Mutating a minibinder against the GTP-binding protein EngB

The binder covers a patch of EngB, a probable bacterial GTP-binding protein, where the C-terminal helix lies beside two strands and aromatic side chains sit among polar and charged ones.

Target sequence: MDVEFIKSAFKEEHYPPSDRPEVAFAGKSNVGKSSLINTLTGRRKLARTSSTPGRTQAINFFRFGKTLYLVDLPGYGFARVPMKVKKSWGLMVEDYLRSRQTLKAVVVILDIRRDPSAGDADLINWLNYYHIVPIVVLTKADKVSRQQAGKRTARIKKSLKGVSFSAPVLFSSHTRQGVEDLWKRINETAFSETDLNT

The starting design has 81 residues and meets this surface through its helix 4: DDEETPAERALSPELRELAREVKRYAREHGIPRRYSPDALPAGVYLRLRRDGSPEARAHRRVLVRFKRKALEIEVRRALRQ

Modelled complex:
């Protein structure tokens, strides 16, 4: 079973061949994106955590078996970075979303304990604009009780009212909650029969 | 002329049977054989999506089921390690 890093990309000419569907992962820096990717793939250090302020991060492509690319998008929402870095992230990621025809979905990672930001809502609106399916995942589900998870999910959905997305997946890298559900969602979106109805 | 390729022989039993079904279905419905079950580029998939003919839709549905099963198998193997 092969899960392997292929390459980093900063612009379209760096992307690997468009020879399979792909699903990308996005979220604020330190939301737990690297831990989620590693848990989802059964690896310890496939995706690396990056929290260095002021550094431009690449779009990282991984091969998952023969059927799928997984794409690690750089984190957003750095509080203490120059505006140039914030603009560079936006340009690089929007170019990817606009130009990459094999991108089927983006897993948008939110912390279940926090309300979504305007940046989170903007990302989901970008995805809908480009006809890319947003898969909303609420991480750190092990940090709340089942009762609180229900209340937090409802609050987050209310905070994102008017933004189109399917029911969120609850996820924990610690307990592996949501791994099967997330893979099911990824499989359904990467290989959708409803693509016939563009 | 429907001999199994080396890549097809390396598939799990479930996927080998589905690959045979895809080839048989494509032959029976005149669907172009350039759409291999184990190497369907996304650009070819997008063209099939836009074709709109009954044959193209039928082929896409079979290919989608093949790809979904392949991913399911790959996920199970990855998570058992």
């Amino acid at each position: 079973m092969d899960v392997e890093f292929i390459k980093s990309a900063f612009k379209e000419e760096h992307y690997p061949p468009s020879d399979r569907p792909e699903v990308a992962f996005a979220g604020k820096s330190n939301v737990g994106k690297s831990s989620l990717i590693n848990t989802l793939t059964g690896r310890r250090k496939l995706a690396r955590t990056s929290s260095t302020p002021g550094r431009t991060q690449a779009i990282n492509f991984f091969r998952f078996g023969k059927t799928l690319y997984l794409v690690d998008l750089p984190g957003y929402g750095f509080a203490r970075v120059p505006m140039k870095v914030k603009k560079s992230w936006g340009l690089m990621v929007e170019d990817y979303l606009r130009s990459r025809q094999t991108l089927k979905a983006v897993v948008v990672i939110l912390d279940i304990r926090r309300d979504p930001s305007a940046g989170d809502a903007d990302l989901i609106n970008w995805l809908n604009y480009y006809h890319i399916v947003p898969i909303v995942v609420l991480t750190k589900a092990d940090k709340v009780s089942r009762q609180q998870a229900g209340k937090r999910t409802a609050r987050i959905k209310k905070s994102l009212k008017g933004v189109s997305f399917s029911a969120p997946v609850l996820f924990s890298s610690h307990t592996r909650q949501g791994v099967e559900d997330l893979w099911k969602r990824i499989n359904e979106t990467a290989f959708s029969e409803t693509d016939l109805n563009t | 002329d429907d001999e199994e390729t080396p890549a097809e022989r390396a598939l799990s039993p479930e996927l080998r049977e589905l690959a045979r079904e895809v080839k048989r279905y494509a032959r029976e419905h005149g669907i172009p054989r350039r759409y291999s079950p184990d190497a369907l580029p996304a650009g070819v998939y997008l063209r099939l999506r836009r074709d709109g003919s009954p044959e193209a839709r039928a082929h896409r549905r079979v290919l989608v089921r093949f790809k979904r099963k392949a991913l399911e198998i790959e996920v199970r193997r990855a998570l058992r390690q």

All structures and binding effects here are computed predictions, not measurements. Each variant is made from the template, the best design so far, and compared with it.

Are V75M, R77I and L79Y together harmful or helpful to the complex? Very harmful, by prediction. In the template's helix 4, Val75 rests against target Phe64 and Trp183, Leu79 grazes the target and Arg77 has no steady partner. The variant cannot be placed reliably, so crowding by the larger side chains is only a possibility.

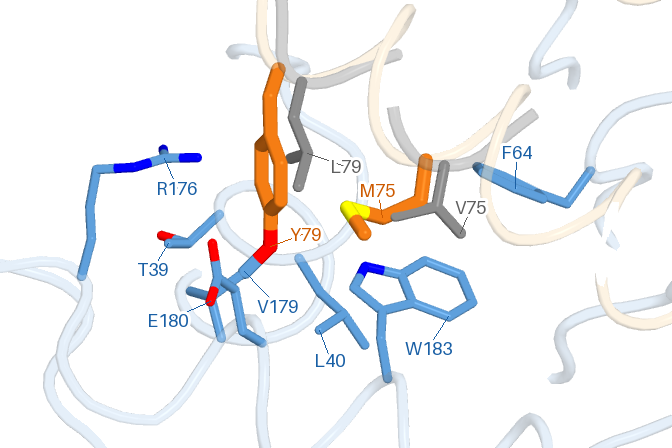
L79Y and V75M near target Leu40, Phe64 and Trp183, with old side chains gray, new ones orange and target residues blue. Only one of the repeated predictions is pictured each time, with dashes for its possible hydrogen bonds; the text counts only contacts that most of the models share.

Would L71V help or hurt the interaction? It is predicted to hurt badly. Binder Leu71, on helix 4, nestles among target Phe64, Leu68, Trp183, Asn187 and Phe191. With valine, no dependable complex emerges, suggesting that this mostly hydrophobic patch needs leucine's reach and shape.

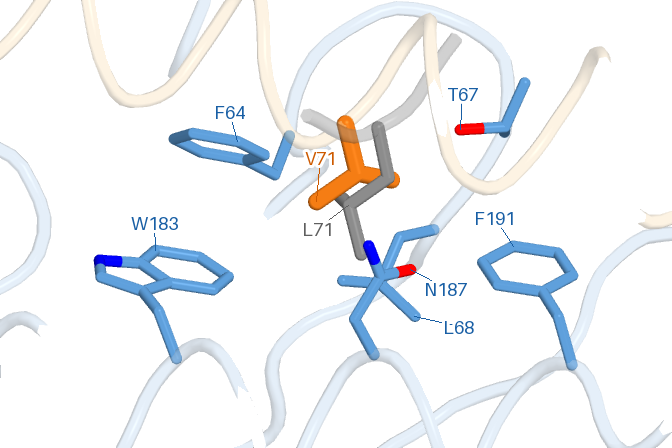
L71V among target Phe64, Leu68, Trp183 and Phe191.

If K67L goes into the binder, is the complex more or less stable? More stable, as modelled, and this variant becomes the template. On helix 4, Lys67 lies against target Phe191; leucine keeps that contact and adds target Thr67. An uncharged side chain probably suits the aromatic ring better. Binder helix 3 also joins in, with Ala42 and Leu46 meeting target Arg20 and Tyr45 meeting target Phe191, although binder Arg60 leaves target Leu196.

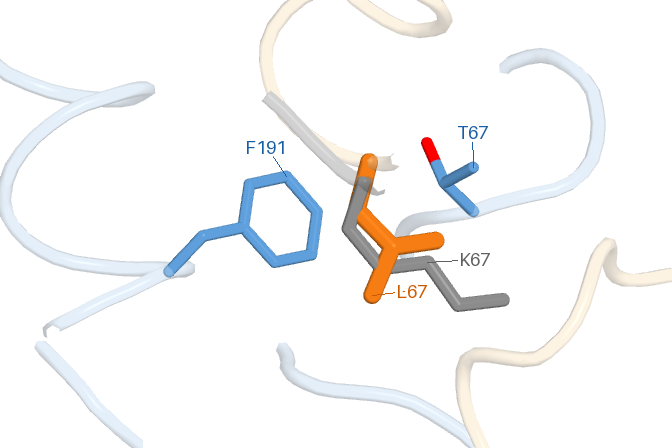
K67L beside target Thr67 and Phe191.

Is it correct that the variant with A39R, R65K, L67P and A78E outperforms the template? No, its predicted binding is far weaker, and its placement is uncertain. Proline may distort helix 4 where Leu67 meets target Phe191, and glutamate puts charge where binder Ala78 touches target Phe64. Binder positions 39 and 65 have only marginal contacts to lose.

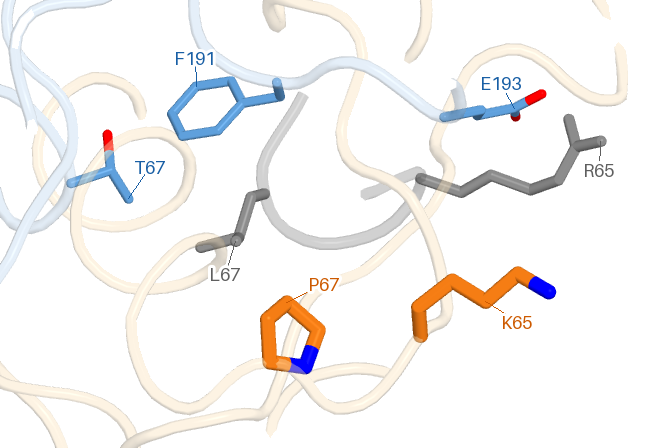
R65K and L67P, with the variant laid onto the template's pose, near target Thr67, Phe191 and Glu193.

Do A39E, V62R, F66Y and R77E weaken binding? No, predicted binding looks unaffected, and the template stays. Binder positions 62 and 66 make no steady contact before or after, and position 39 loses only faint ones. Position 77 loosens its hold on target Met1, which binder Glu74 picks up.

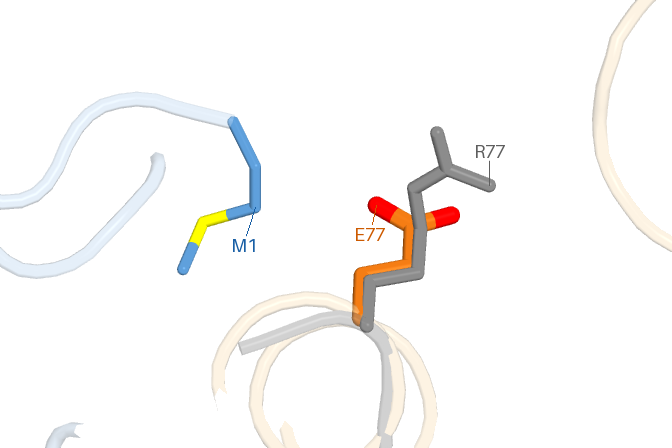
R77E beside target Met1.

How does predicted affinity change with A39V, L40Y, L71I and A78T? It falls sharply. Binder Ile71 misses target Phe64 and Leu68, which leucine reaches, suggesting that branching matters as well as size. However, binder position 40 also loses a backbone hydrogen bond to target Lys66, and position 78 shifts from target Phe64 to Thr41, so the cause is not isolated.

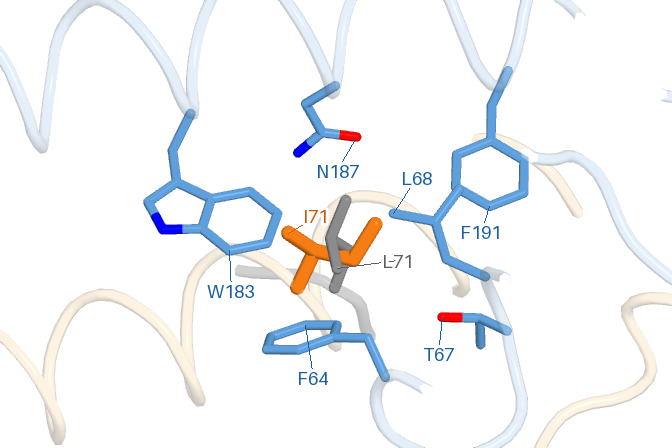
L71I among target Phe64, Leu68, Trp183 and Phe191.

Are L67Y, R68I and L71W harmful or helpful to the complex? They are computed to be very harmful. Bulky rings replace two binder leucines that touch target Phe191, and isoleucine cannot reproduce binder Arg68's hydrogen bonds to the backbone of target Glu188 and Phe191. Either change might explain why no reliable binding arrangement appears.

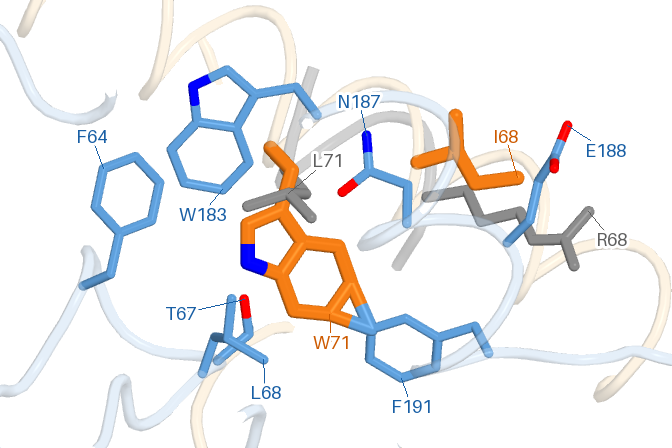
L71W and R68I near target Trp183, Asn187, Glu188 and Phe191.

Would A39L, L46K and L79Y help or hurt the interaction? Hurt, according to the prediction. Binder Tyr79 gains hydrogen bonds to the backbone of target Thr39 and Leu40, which leucine only brushes. On helix 3, however, Leu46 fits against target Asp19, Arg20, Pro21 and Thr102, whereas lysine merely skims target Ser18. That loss may outweigh the gain.

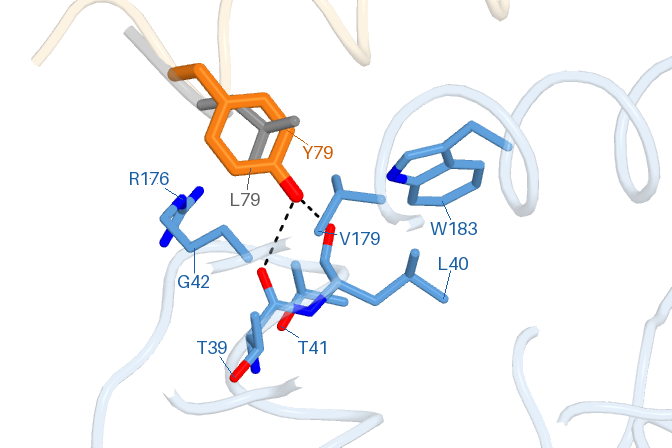
L79Y near target Thr39, Leu40, Arg176 and Val179.

With D38A, R49P, L71P and E74F, is the complex more or less stable? Far less stable, as modelled, with no trustworthy placement. Prolines probably disrupt both contacting helices. The binder also gives up Leu71's hydrophobic side chain and the carboxylate of Glu74, a residue that hydrogen-bonds to target Thr67 and the backbone of target Lys66.

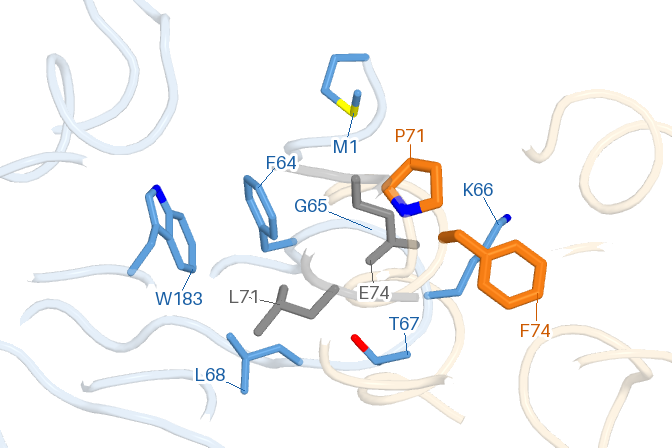
L71P and E74F, with the variant laid onto the template's pose, near target Phe64, Lys66, Thr67 and Trp183.

Does the variant with Y35K, A39E, H59F and V75I outperform the template? Yes, predicted binding improves, and it becomes the template. Binder Ile75 touches target Phe64 and Trp183 just as valine does, and the other new residues have no steady partners. The contacts do not explain the gain.

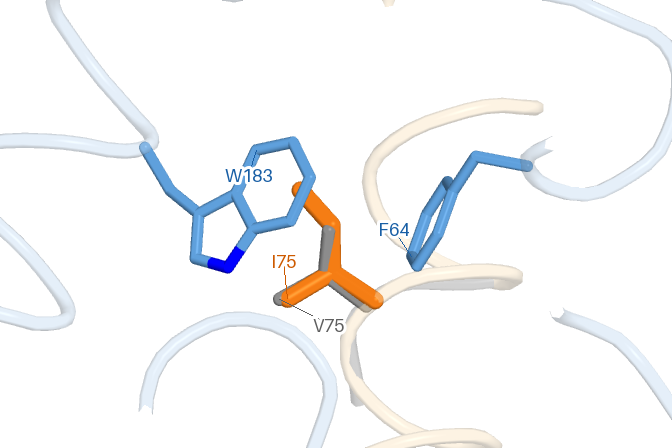
V75I beside target Phe64 and Trp183.

Do V62R, I75V and R77E weaken binding? No, they strengthen predicted binding, and all three enter the template. The restored binder Val75 still meets target Phe64 and Trp183, while binder Arg62 and Glu77 make little or no contact. The benefit may come through helix 3, where Glu39 gains a salt bridge to target Arg20, Asp38 meets target Lys66 and Tyr45 hydrogen-bonds to the backbone of target Ala190. V62R and R77E also occur in the earlier neutral variant, so context may matter.

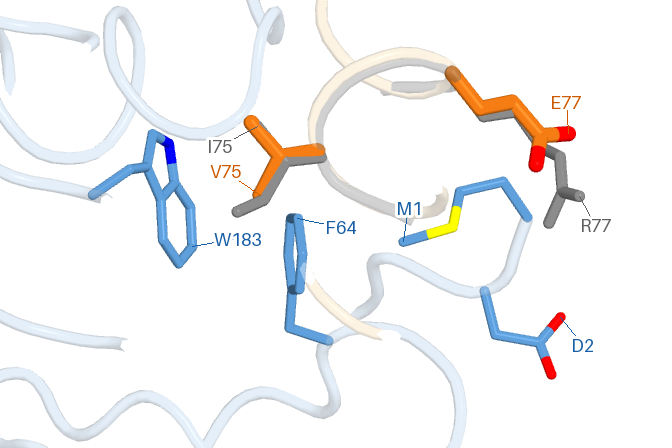
I75V and R77E near target Met1, Asp2, Phe64 and Trp183.

What happens to predicted affinity with R34K, S36A, L67Y and L79V? It falls steeply. The binder's loop positions 34 and 36 lose only glancing contacts, and position 79 stays peripheral. Binder Tyr67 keeps target Phe191, but binder Tyr45 loses that ring and its hydrogen bonds to the neighboring backbone. The two tyrosines may compete for space.

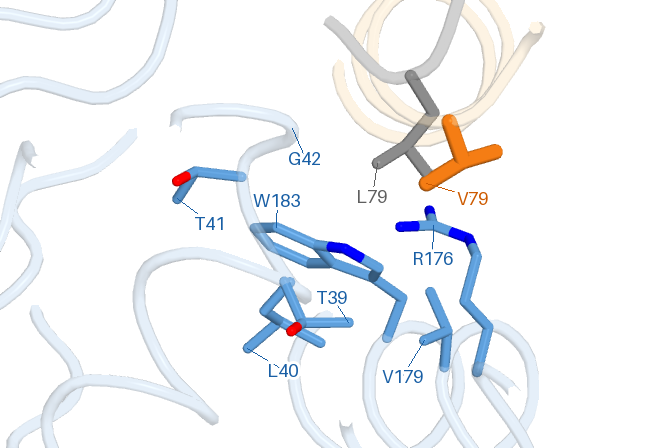
L79V near target Leu40, Arg176, Val179 and Trp183.

Are K35W, L46F, R61K and L67M harmful or helpful to the complex? Very harmful, the prediction says. Binder positions 61 and 67 keep their partners and Trp35 reaches target Asp19, while binder Phe46 trades Asp19 for target Lys104. Binder Tyr45 again leaves target Phe191, and binder Arg60 loses its salt bridge to target Asp195. These indirect losses may account for the drop.

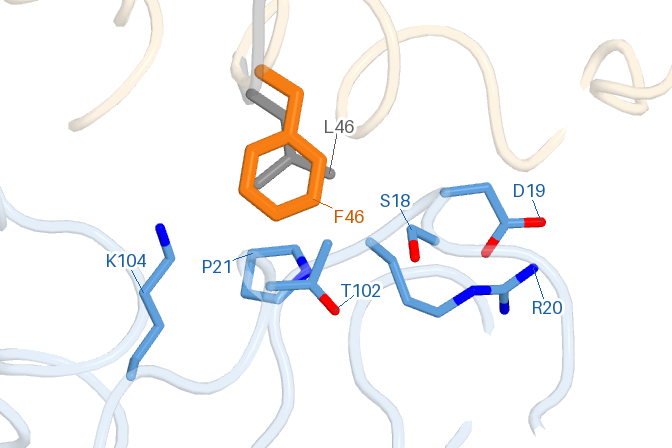
L46F near target Asp19, Arg20, Pro21, Thr102 and Lys104.

Would V22I, E28R and L40A help or hurt the interaction? They are expected to hurt. The first two lie on helix 2, without steady target contact. On helix 3, Ala40 brushes the target where leucine has no steady partner, but binder Asp38 leaves target Lys66 and binder Glu39 loses its salt bridge to target Arg20. Leu40 may help position its neighbors.

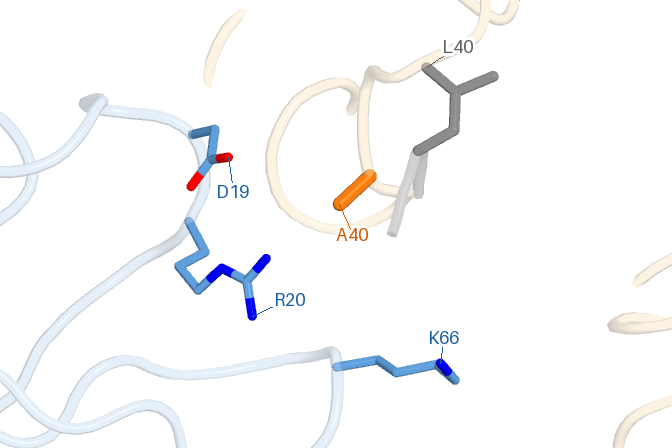
L40A near target Asp19, Arg20 and Lys66.

If K35N, Y45W, R60H and V64S go into the binder, is the complex more or less stable? Less stable, by computation. Binder Trp45 retains target Pro21 and Phe191 but lacks tyrosine's hydrogen bonds to the backbone of target Ala190 and Ser192. Binder His60 loses the salt bridge to target Asp195, and the smaller Ser64 hardly reaches target Phe191, Ser192 and Glu193, which valine covers. Each loss could contribute.

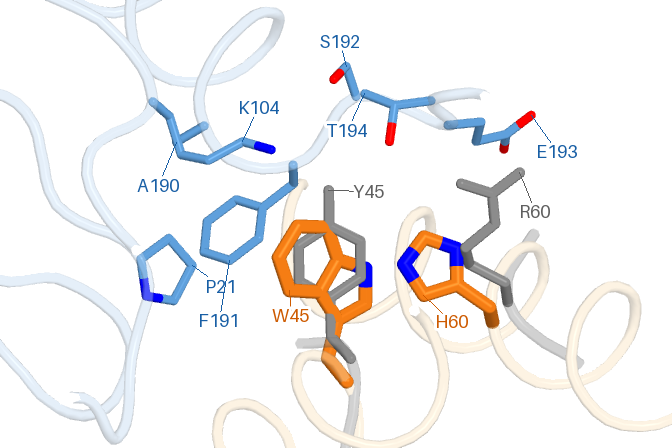
Y45W and R60H near target Pro21, Ala190, Phe191, Ser192 and Glu193.

Is it correct that the variant with R61Y, R68K and L79I outperforms the template? No, predicted binding is on par, and the template stays. Binder Tyr61 still meets target Glu193, and position 79 remains marginal. Binder Lys68 stays against target Asn187 and Phe191 without arginine's hydrogen bonds to the backbone of Glu188 and Phe191, so those bonds appear dispensable here.

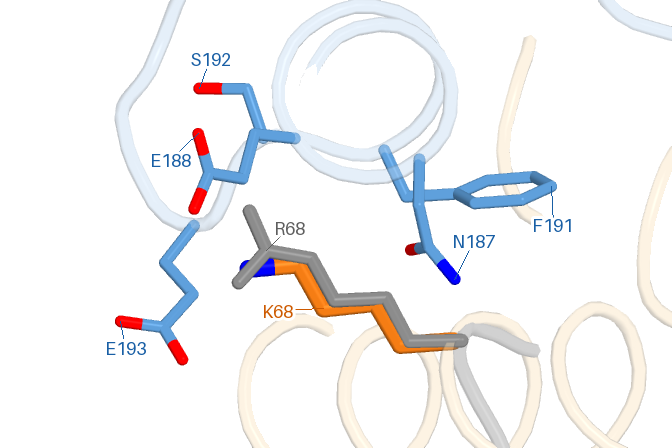
R68K beside target Asn187, Glu188 and Phe191.

Do D38G, L48Y and R50Q weaken binding? Yes, predicted binding weakens. On helix 3, position 38 loses target Lys66, position 50 loses a faint touch on target Leu196, and position 48 stays out of contact. Glycine removes a negative charge near the lysine and may also loosen the helix.

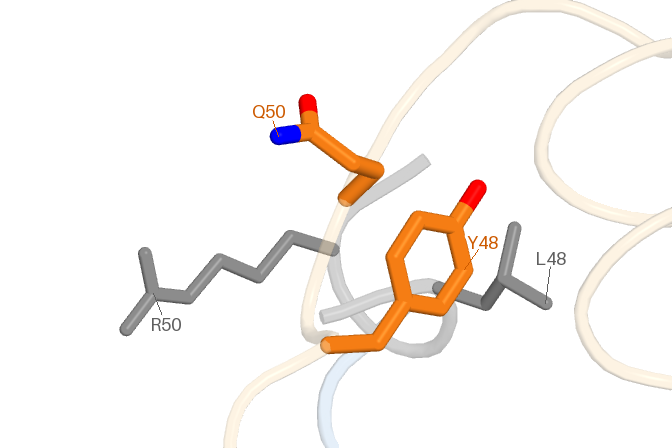
R50Q and L48Y, with the old binder laid onto the new pose and no target residue close enough to draw.

How does predicted affinity respond to L46V, L67F, V75L and E77F? It falls a long way. Three fitted binder side chains change shape together: Leu46 by target Pro21, Leu67 by target Phe191 and Val75 by target Phe64 and Trp183. Binder Glu77 has little contact to lose. Without a credible model of the complex, the cause stays unresolved.

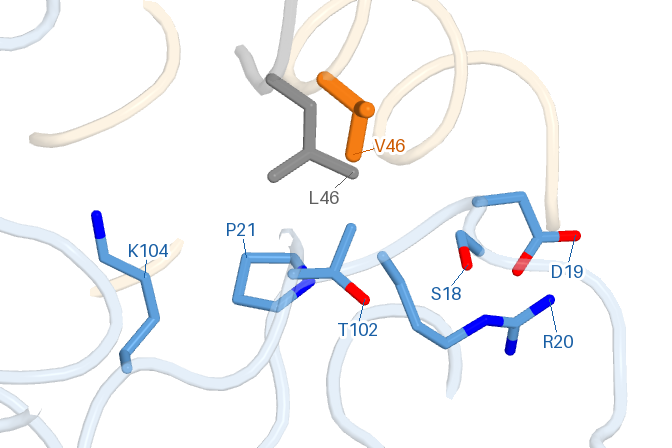
L46V near target Asp19, Arg20, Pro21 and Thr102.

The best design overall carries Y35K, A39E, H59F, V62R, K67L and R77E. Its interface is confidently modelled, and it is predicted to bind far better than the start.

Final sequence: DDEETPAERALSPELRELAREVKRYAREHGIPRRKSPDELPAGVYLRLRRDGSPEARAFRRRLVRFLRKALEIEVREALRQ

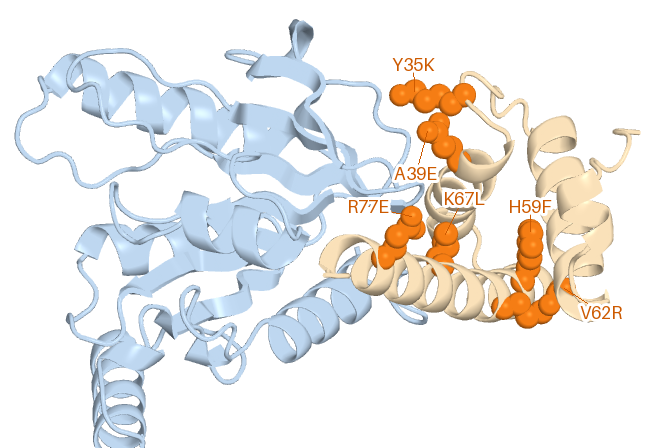
The whole final complex, with the target pale blue, the binder pale orange and side chains that differ from the start as orange spheres.

The predictions favor a binder whose helix 4 lays aliphatic side chains across target Phe64, Trp183 and Phe191. Single mutations support leucine at binder positions 67 and 71. Evidence elsewhere comes from combined mutations and is less certain: it favors Val64, a small Ala78, valine or isoleucine at 75, arginine or lysine at 68, and Glu74 for hydrogen bonds to target Lys66 and Thr67.

Around that core, the predictions favor binder Tyr45 for its ring and hydroxyl, Leu46 against the target loop around Pro21, acidic residues at 38 and 39 near target Lys66 and Arg20, and binder Arg60 opposite target Asp195. They disfavor reshaping binder Leu71, aromatic residues at 67, prolines in the contacting helices, and new contacts at the rim that come at the expense of binder Tyr45 or Leu46.